The binder covers a helical face of its target, a WXG100 family type VII secretion target from Pseudobutyrivibrio. This surface mixes small and hydrophobic side chains with charged ones, many of them acidic. The binder is a nanobody (VHH), with three loops, CDR1 to CDR3, set on a framework. All structures and outcomes here are computed, and none comes from a binding measurement.

Target sequence: MAKAGMETDIVSDKLRDLVTKAGNLDDISTGVNNLAAPLSEAWGGADAAAAVDYINALSTKMASMSEEIMKIHGWAETTMNNYIDEANKGANAYE

Starting nanobody: EVQLVESGGGVVQPGGSLRLSCVASRIDLNSFMVAWYRQTPGNQRDWLATIRNERFLAYADSVKGRFTVSRDNAKNTVYLQMNSLRPEDTALYYCRDLMRNYWGQGTLVTVSS

This is the structural model for those sequences.
């Protein structure tokens, strides 16, 4: 009987969904970053440089959010694994 | 029957460097998230780093600044460059495809005098 395996499967599925969301955010960040060159060409002058700077700053913030999501994922995975390991040690102790 | 195969492990002195490789068969790693883990006896696998592309990189605090993850899409390979190695980095190192949940067999790294 895999009672712990059932709960582990649900948590693992949600952690994979979190990885998917981080990837989606990365795709959006890339899309934002890709606006800089066309905008610079279409706008011209000193105002174009400022606009490009804002776009680059936004893209950088979004990339840093993706990194934080992956760190949270790593923490959650370690926490789940520690729970499983402690449960297994308790079971083995009574044999 | 997907396989991820790690290689490049070995014995190095403290302060030394190693580059690990993770090569995939039967799946394309391009545009997928690949992560590195390590495991010491009696413990769970610890997450170290993740790469999706050159702009999507994440590192555990314990290895940030010393380890660098990269990839070569033409070779379907992900790398872990490990610098300034310490005895506590001694472990079995695994690569993992996070989305499809495939693991490699591991490659042993030993850091000792």
């Amino acid at each position: 009987m895999a009672k712990a395996g059932m709960e582990t499967d649900i948590v693992s599925d949600k952690l994979r969904d979190l990885v998917t969301k981080a990837g989606n955010l990365d795709d959006i960040s890339t899309g934002v970053n890709n606006l800089a060159a066309p905008l610079s060409e279409a706008w011209g002058g000193a105002d174009a440089a400022a606009a490009v700077d804002y776009i680059n700053a936004l893209s950088t913030k979004m990339a840093s959010m993706s990194e934080e999501i992956m760190k949270i994922h790593g923490w959650a995975e370690t926490t789940m694994n520690n729970y499983i390991d402690e449960a297994n040690k308790g079971a083995n102790a009574y044999e | 029957e997907v396989q991820l195969v790690e290689s490049g492990g070995g014995v190095v002195q403290p302060g030394g460097s190693l580059r690990l490789s993770c090569v995939a068969s039967r799946i394309d790693l391009n545009s997928f998230m690949v992560a590195w883990y390590r495991q010491t006896p009696g413990n769970q696998r610890d997450w170290l780093a993740t790469i999706r592309n050159e702009r999507f990189l994440a590192y555990a605090d314990s290895v940030k600044g010393r380890f660098t993850v990269s990839r070569d899409n033409a070779k379907n390979t992900v790398y872990l460059q490990m610098n300034s190695l310490r005895p506590e980095d001694t472990a079995l190192y695994y690569c993992r495809d996070l989305m499809r949940n495939y693991w490699g067999q591991g490659t042993l790294v030993t850091v000792s005098s």

Residues are numbered sequentially along each chain, without an antibody numbering scheme. Mutations are always in the binder. Each variant is made from, and compared with, the working design, meaning the best one so far.

What happens with R52→I + F56→I, both in CDR2?

Result: The variant is predicted to bind more weakly. Before the change, R52 forms salt bridges with target D26 and D27 and a hydrogen bond to the backbone of target G23, while F56 lies against target A22, D26, S66 and M70. Isoleucine offers neither a charge nor a ring. The variant cannot be placed reliably on the target, and either mutation could be responsible.

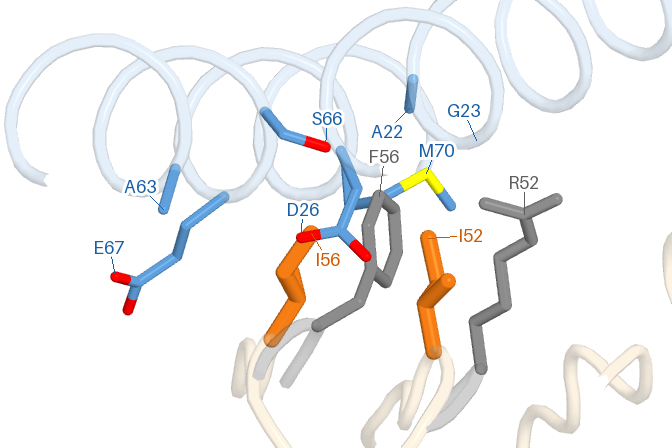
R52→I and F56→I near target G23, D26 and M70, with old side chains gray, new ones orange and target residues blue. Here and below, any dashes link polar atoms that lie close in one sampled model; the discussion ignores those that don't recur across predictions.

How does the binder fare with F56→Y + L57→D in CDR2?

Result: Predicted binding is far weaker. Tyrosine adds a hydroxyl to the ring that rested on target A22, D26, S66 and M70. Aspartate puts a negative charge where L57 grazed the acidic target E67. Crowding and repulsion are both plausible, but no dependable pose emerges to distinguish them.

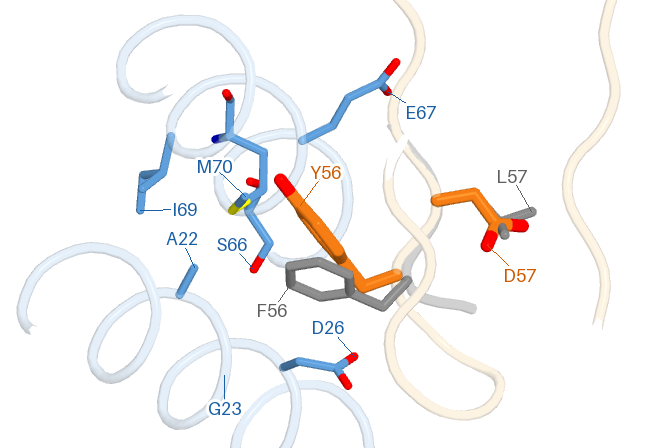
F56→Y and L57→D laid onto the earlier design's pose, with target D26, S66, E67 and M70.

What is the effect of T50→S + Y59→T, which shortens two CDR2 side chains?

Result: Predicted binding stays about the same. Without its methyl group, position 50 only brushes target M70, and position 59 goes from slight contact with target E67 and K71 to slight contact with K71 alone. Binder K64 loses its salt bridge to target E67, while binder L98 gains contact with target H73. These changes may be minor or may offset each other. The starting design is retained.

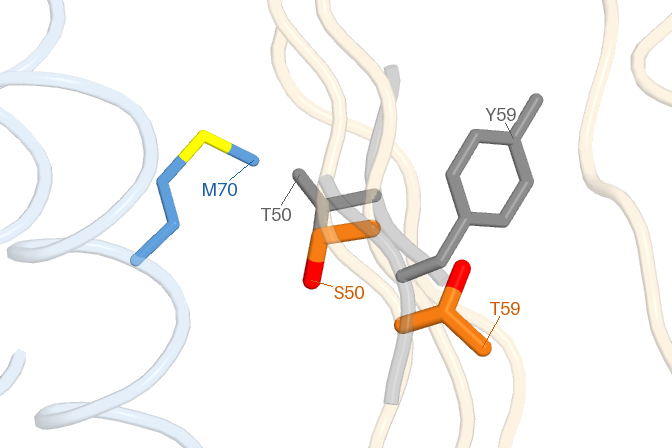
T50→S and Y59→T, with target M70.

What does L57→K do in CDR2?

Result: This variant is predicted to bind more tightly, and it becomes the working design. Lysine, like leucine, makes only glancing contact with target E67, and binder Q44 loses its contact with target D85. The contacts therefore do not explain the gain. A positive charge may suit the acidic surroundings even without a salt bridge.

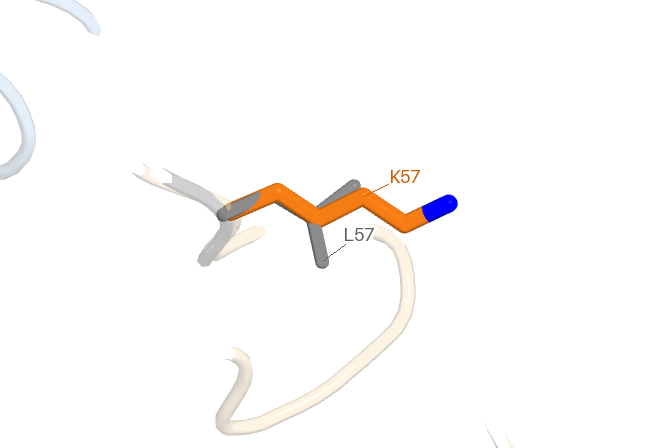
L57→K, with no target residue close enough to draw.

What follows from M33→F + A58→V, in CDR1 and CDR2 respectively?

Result: The pair is predicted to bind far more tightly, and both mutations are carried forward. M33 touched target V19 and A22, and the phenylalanine also reaches G23 and M70. Valine keeps the alanine's contacts with target E67 and M70 and adds K71. Larger nonpolar side chains probably fill this surface better, though the credit cannot be divided between them.

In the framework, binder N43 now meets target D85, while binder Q44 gains contact with target I84 and a backbone hydrogen bond to target D85. Binder W47 and T50 give up packing against target M70, and binder N53 loses its hydrogen bond to target D26.

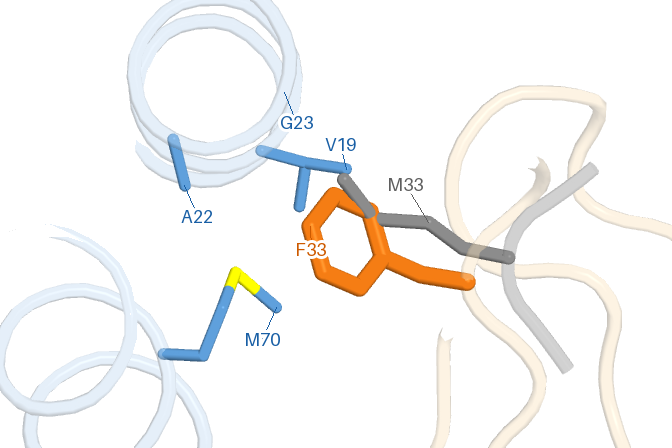
M33→F, with target V19, A22, G23 and M70.

How does S31→G + R100→G, in CDR1 and CDR3, compare?

Result: Little changes in predicted binding. Neither position has a lasting contact with the target before or after, which is probably why both side chains can go. The working design is unchanged.

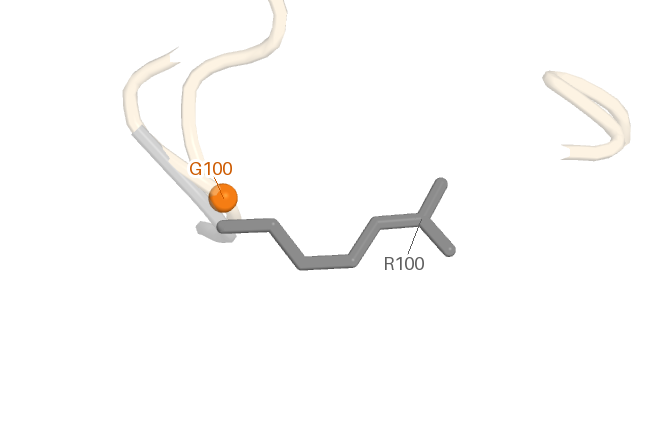
R100→G, with no target residue near enough to show.

What about R55→Y in CDR2?

Result: The variant is predicted to bind about as well as the working design, and is not adopted. In the starting design, R55 made hydrogen bonds to target S29, T30 and S59, but by this stage it merely skims target E67. Tyrosine does the same, so the charge appears dispensable here.

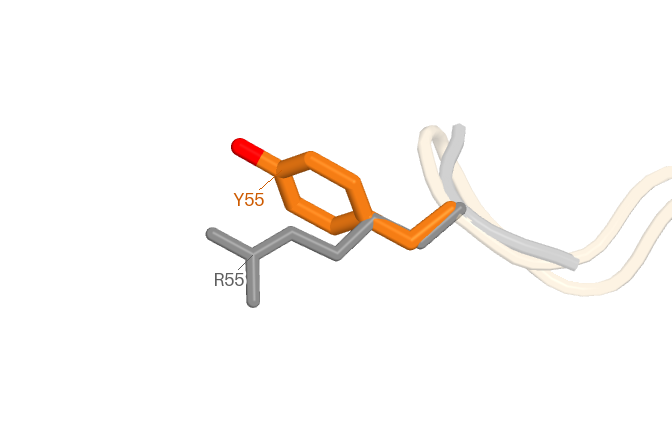
R55→Y, with no target residue in drawing range.

What does R96→H do in CDR3?

Result: The binder is predicted to bind more weakly. R96 forms a salt bridge with target E77, whereas histidine, shorter and mostly uncharged, makes no persistent target contact. The recently gained contacts of binder N43 and Q44 with target I84 and D85 disappear too. The salt bridge may help to seat the framework against the helix.

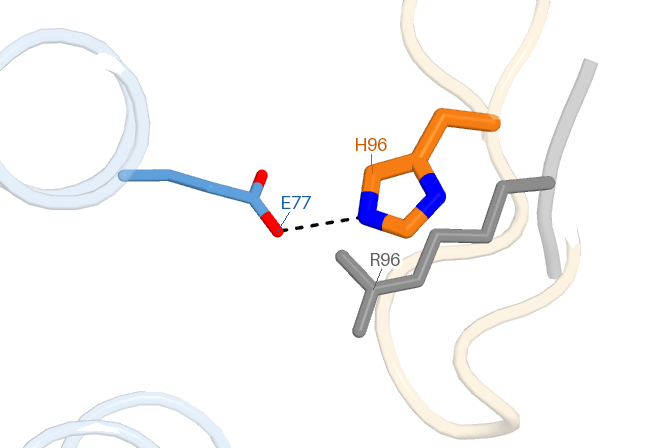
R96→H, with target E77.

What happens when R52→Y is made alone in CDR2?

Result: The variant is predicted to bind far more weakly, and no reliable pose is found. Arginine lies against target G23 and D26, hydrogen-bonds to the G23 backbone and pairs with both D26 and D27. A neutral tyrosine cannot form those salt bridges. As the only mutation, it shows that the prediction depends heavily on position 52.

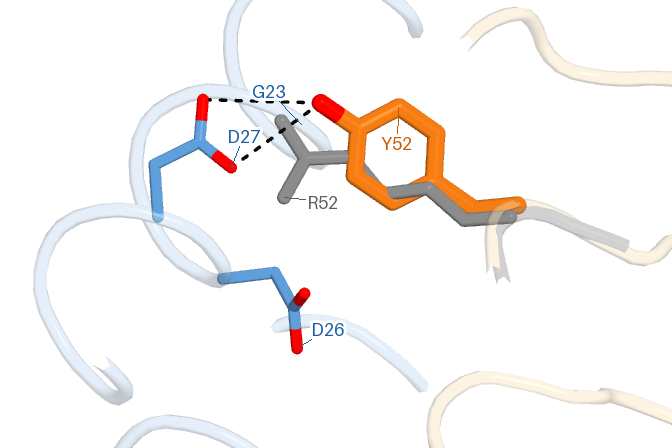
R52→Y, with target G23, D26 and D27.

Where does R52→K + V58→Y, both in CDR2, leave the design?

Result: It is predicted to bind far more weakly. Lysine keeps the hydrogen bond to target G23 and the salt bridge to D27, but loses D26. Tyrosine at 58 still touches target E67 and M70, trading K71 for S66. Binder F33 comes away from target A22 and M70, and binder N43 from target D85, despite new contacts from binder T50 and R55. Lysine may be unable to span the acidic pair as arginine's forked tip does, or the tyrosine may be too bulky.

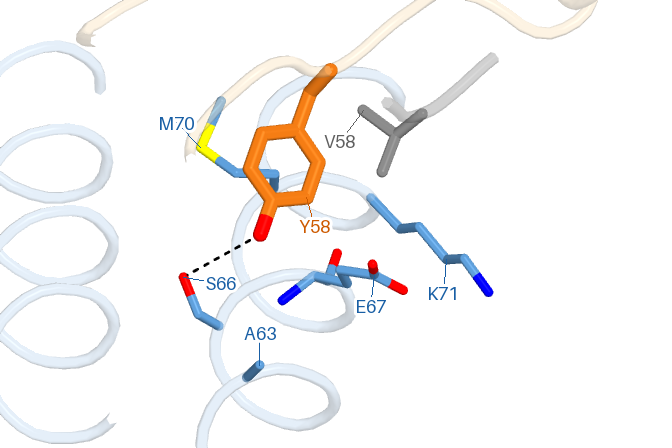
V58→Y, with target S66, E67, M70 and K71.

How does T50→I + L98→Y, in CDR2 and CDR3, turn out?

Result: Far weaker binding is predicted. Isoleucine presses against target M70, which threonine hardly reached. Tyrosine keeps the leucine's contacts with target V19 and H73 and adds a hydrogen bond to H73. However, binder F33 loses target M70, and binder W47 loses a backbone hydrogen bond to target T78. The added bulk may displace more useful contacts, so local gains alone are a poor guide.

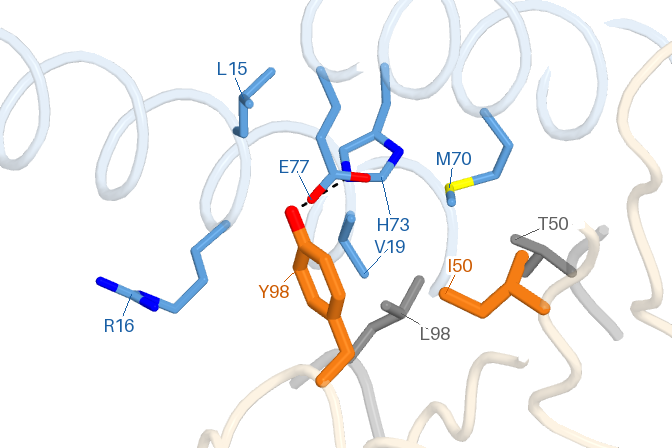
T50→I and L98→Y, with target V19, M70 and H73.

What comes of R52→G + Y59→W in CDR2?

Result: This pair is predicted to bind far more weakly, with no trustworthy placement on the target. Glycine removes the side chain that engaged target G23, D26 and D27, while tryptophan enlarges a position that had no regular target contact. Given R52→Y, losing arginine is the likelier cause.

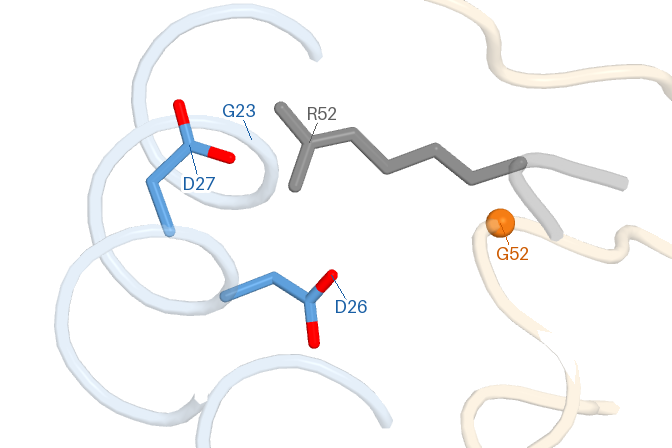
R52→G, with target G23, D26 and D27.

What is the outcome of R52→T + R96→T, in CDR2 and CDR3?

Result: Predicted binding weakens greatly. T52 touches target M70 instead of G23, D26 and D27, and T96 makes no steady contact where arginine paired with target E77. The binder shifts: its W47 and T50 find new partners, but its Y37, N43 and Q44 lose packing against target E77, D85 and N81 respectively. This fits the idea that the arginines hold the binder in register.

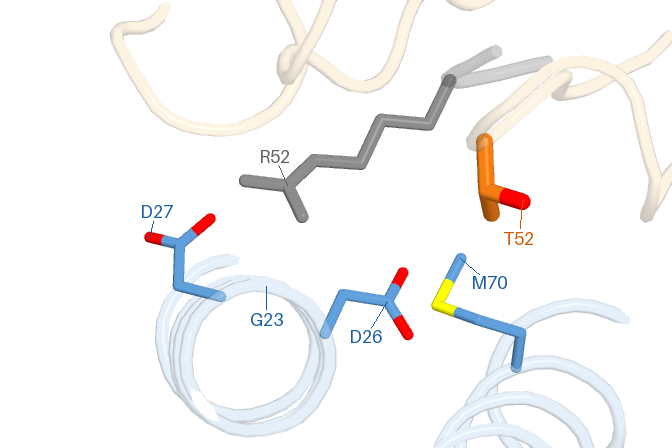
R52→T, with target G23, D26, D27 and M70.

How does the design respond to N53→R + M99→D, in CDR2 and CDR3?

Result: It is predicted to bind more tightly, and both mutations join the working design. N53 was only just in reach of target D26, and the longer, positive arginine forms a salt bridge with it. M99 rested on target V19, which aspartate scarcely touches. The new salt bridge is an appealing explanation, but neither mutation is tested alone.

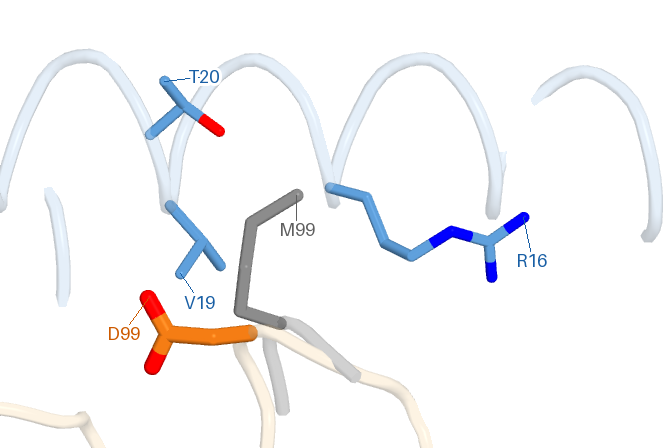
M99→D, with target R16, V19 and T20.

What do F33→R + L98→T, in CDR1 and CDR3, bring about?

Result: The variant is predicted to bind far more weakly and has no well-defined pose. F33 covered target V19, A22, G23 and M70, and L98 lay against target V19 and H73. A charged side chain and a small polar one probably suit this largely nonpolar patch poorly, although their separate effects are unknown.

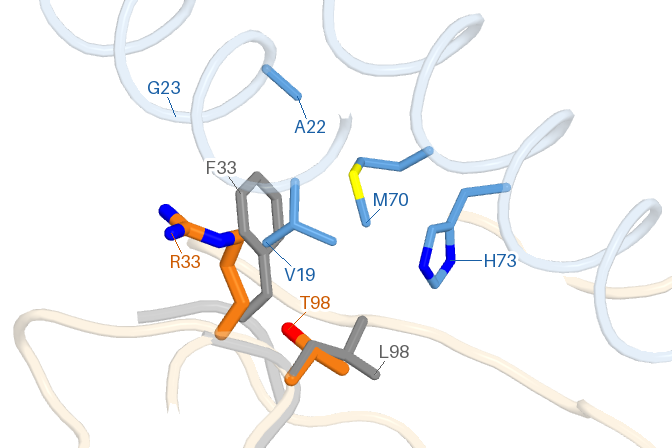
F33→R and L98→T laid onto the earlier design's pose, with target V19, A22, G23, M70 and H73.

What is predicted for D28→S + S31→G in CDR1?

Result: Binding is expected to be essentially unchanged, and the working design stands. Neither the old nor the new residues make consistent contact with the target, so this part of the loop seems to contribute little.

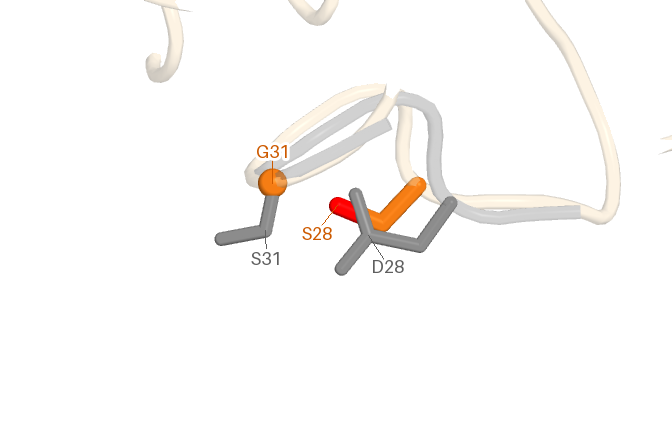
D28→S and S31→G, with no target residue close enough to appear.

How does F33→W + D99→E, in CDR1 and CDR3, perform?

Result: The predicted interaction is far weaker. Tryptophan keeps the phenylalanine's contacts and adds a hydrogen bond to the backbone of target V19, while glutamate packs against V19 where aspartate grazed it. Binder R53 and R55 gain salt bridges to target D27 and D26 respectively, and R55 a hydrogen bond to target T30. Binder W47 loses its backbone hydrogen bond to target T78. These contacts do not readily explain so large a drop, though the bigger ring may fit less comfortably.

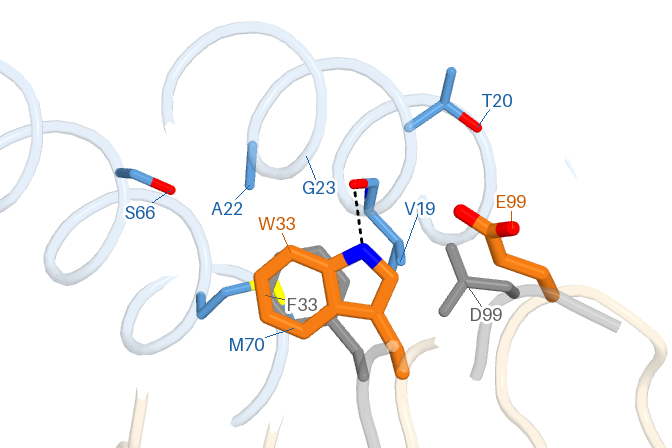
F33→W and D99→E, with target V19, A22, G23 and M70.

What happens with F32→R + R100→G, in CDR1 and CDR3?

Result: No clear difference in binding is predicted, and the mutations are not kept. Neither position holds a contact with the target in either design. Unlike its neighbor F33, binder F32 appears to lie outside the interface.

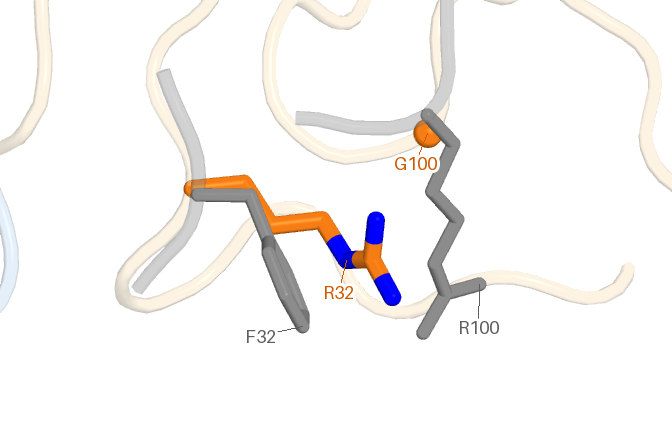
F32→R and R100→G, with no target residue near enough to draw.

What does F33→V do on its own in CDR1?

Result: The variant is predicted to bind far more weakly. The ring's contacts with target V19, A22, G23 and M70 vanish, and valine makes no stable ones of its own. The pose shifts, costing binder Y37 its packing on target E77 and binder Q44 its backbone hydrogen bond to target D85. Being hydrophobic is apparently not enough at position 33, where the side chain must also reach the target.

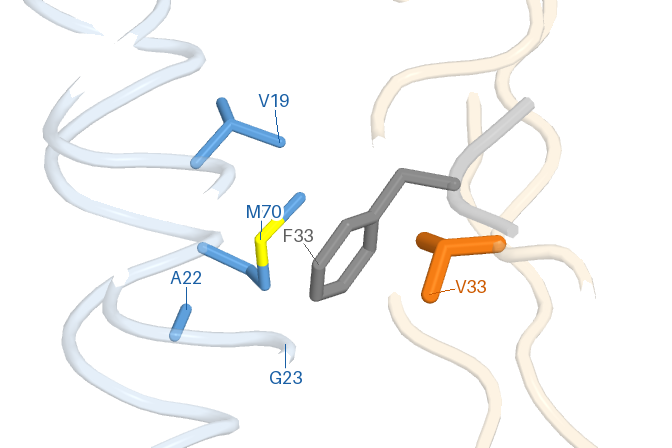
F33→V, with target V19, A22, G23 and M70.

The best design overall carries M33→F + N53→R + L57→K + A58→V + M99→D. It is predicted to bind far more tightly than the starting nanobody, with moderate confidence in the modelled interface.

Final nanobody: EVQLVESGGGVVQPGGSLRLSCVASRIDLNSFFVAWYRQTPGNQRDWLATIRRERFKVYADSVKGRFTVSRDNAKNTVYLQMNSLRPEDTALYYCRDLDRNYWGQGTLVTVSS

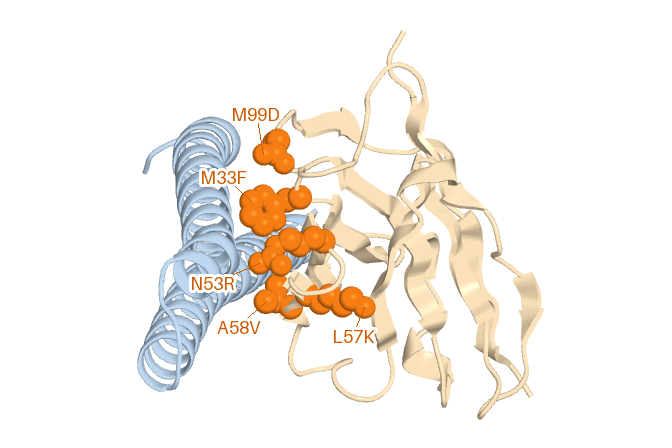
The whole final complex, with the target pale blue, the binder pale orange and side chains that differ from the start as orange spheres.

For this target, the predictions favor a nonpolar center flanked by arginines that meet acidic residues. Phenylalanine at binder position 33 covers target V19, A22, G23 and M70, supported by binder F56 and V58 around target M70 and binder L98 on target V19 and H73. Arginine at binder position 52 engages target D26 and D27, and every variant replacing it has weaker predicted binding. Arginine at binder position 96 pairs with target E77. Binder K57 is also favored, as are R53 and D99 taken together. In the framework, Y37 and residues 43 to 47 line the target helix from K71 to D85, though none was mutated.

The predictions argue against removing the arginines at binder positions 52 and 96 or shrinking position 33 to valine. Less certainly, because these mutations came in pairs, they disfavor a charge at 33, an acid at 57 and extra bulk at 33, 50, 56, 58 or 98, even when it adds a hydrogen bond. Binder positions 28, 31, 32, 55 and 100 tolerate the mutations tried with little predicted effect, so the side chains to preserve are those on the nonpolar patch and its acidic edges.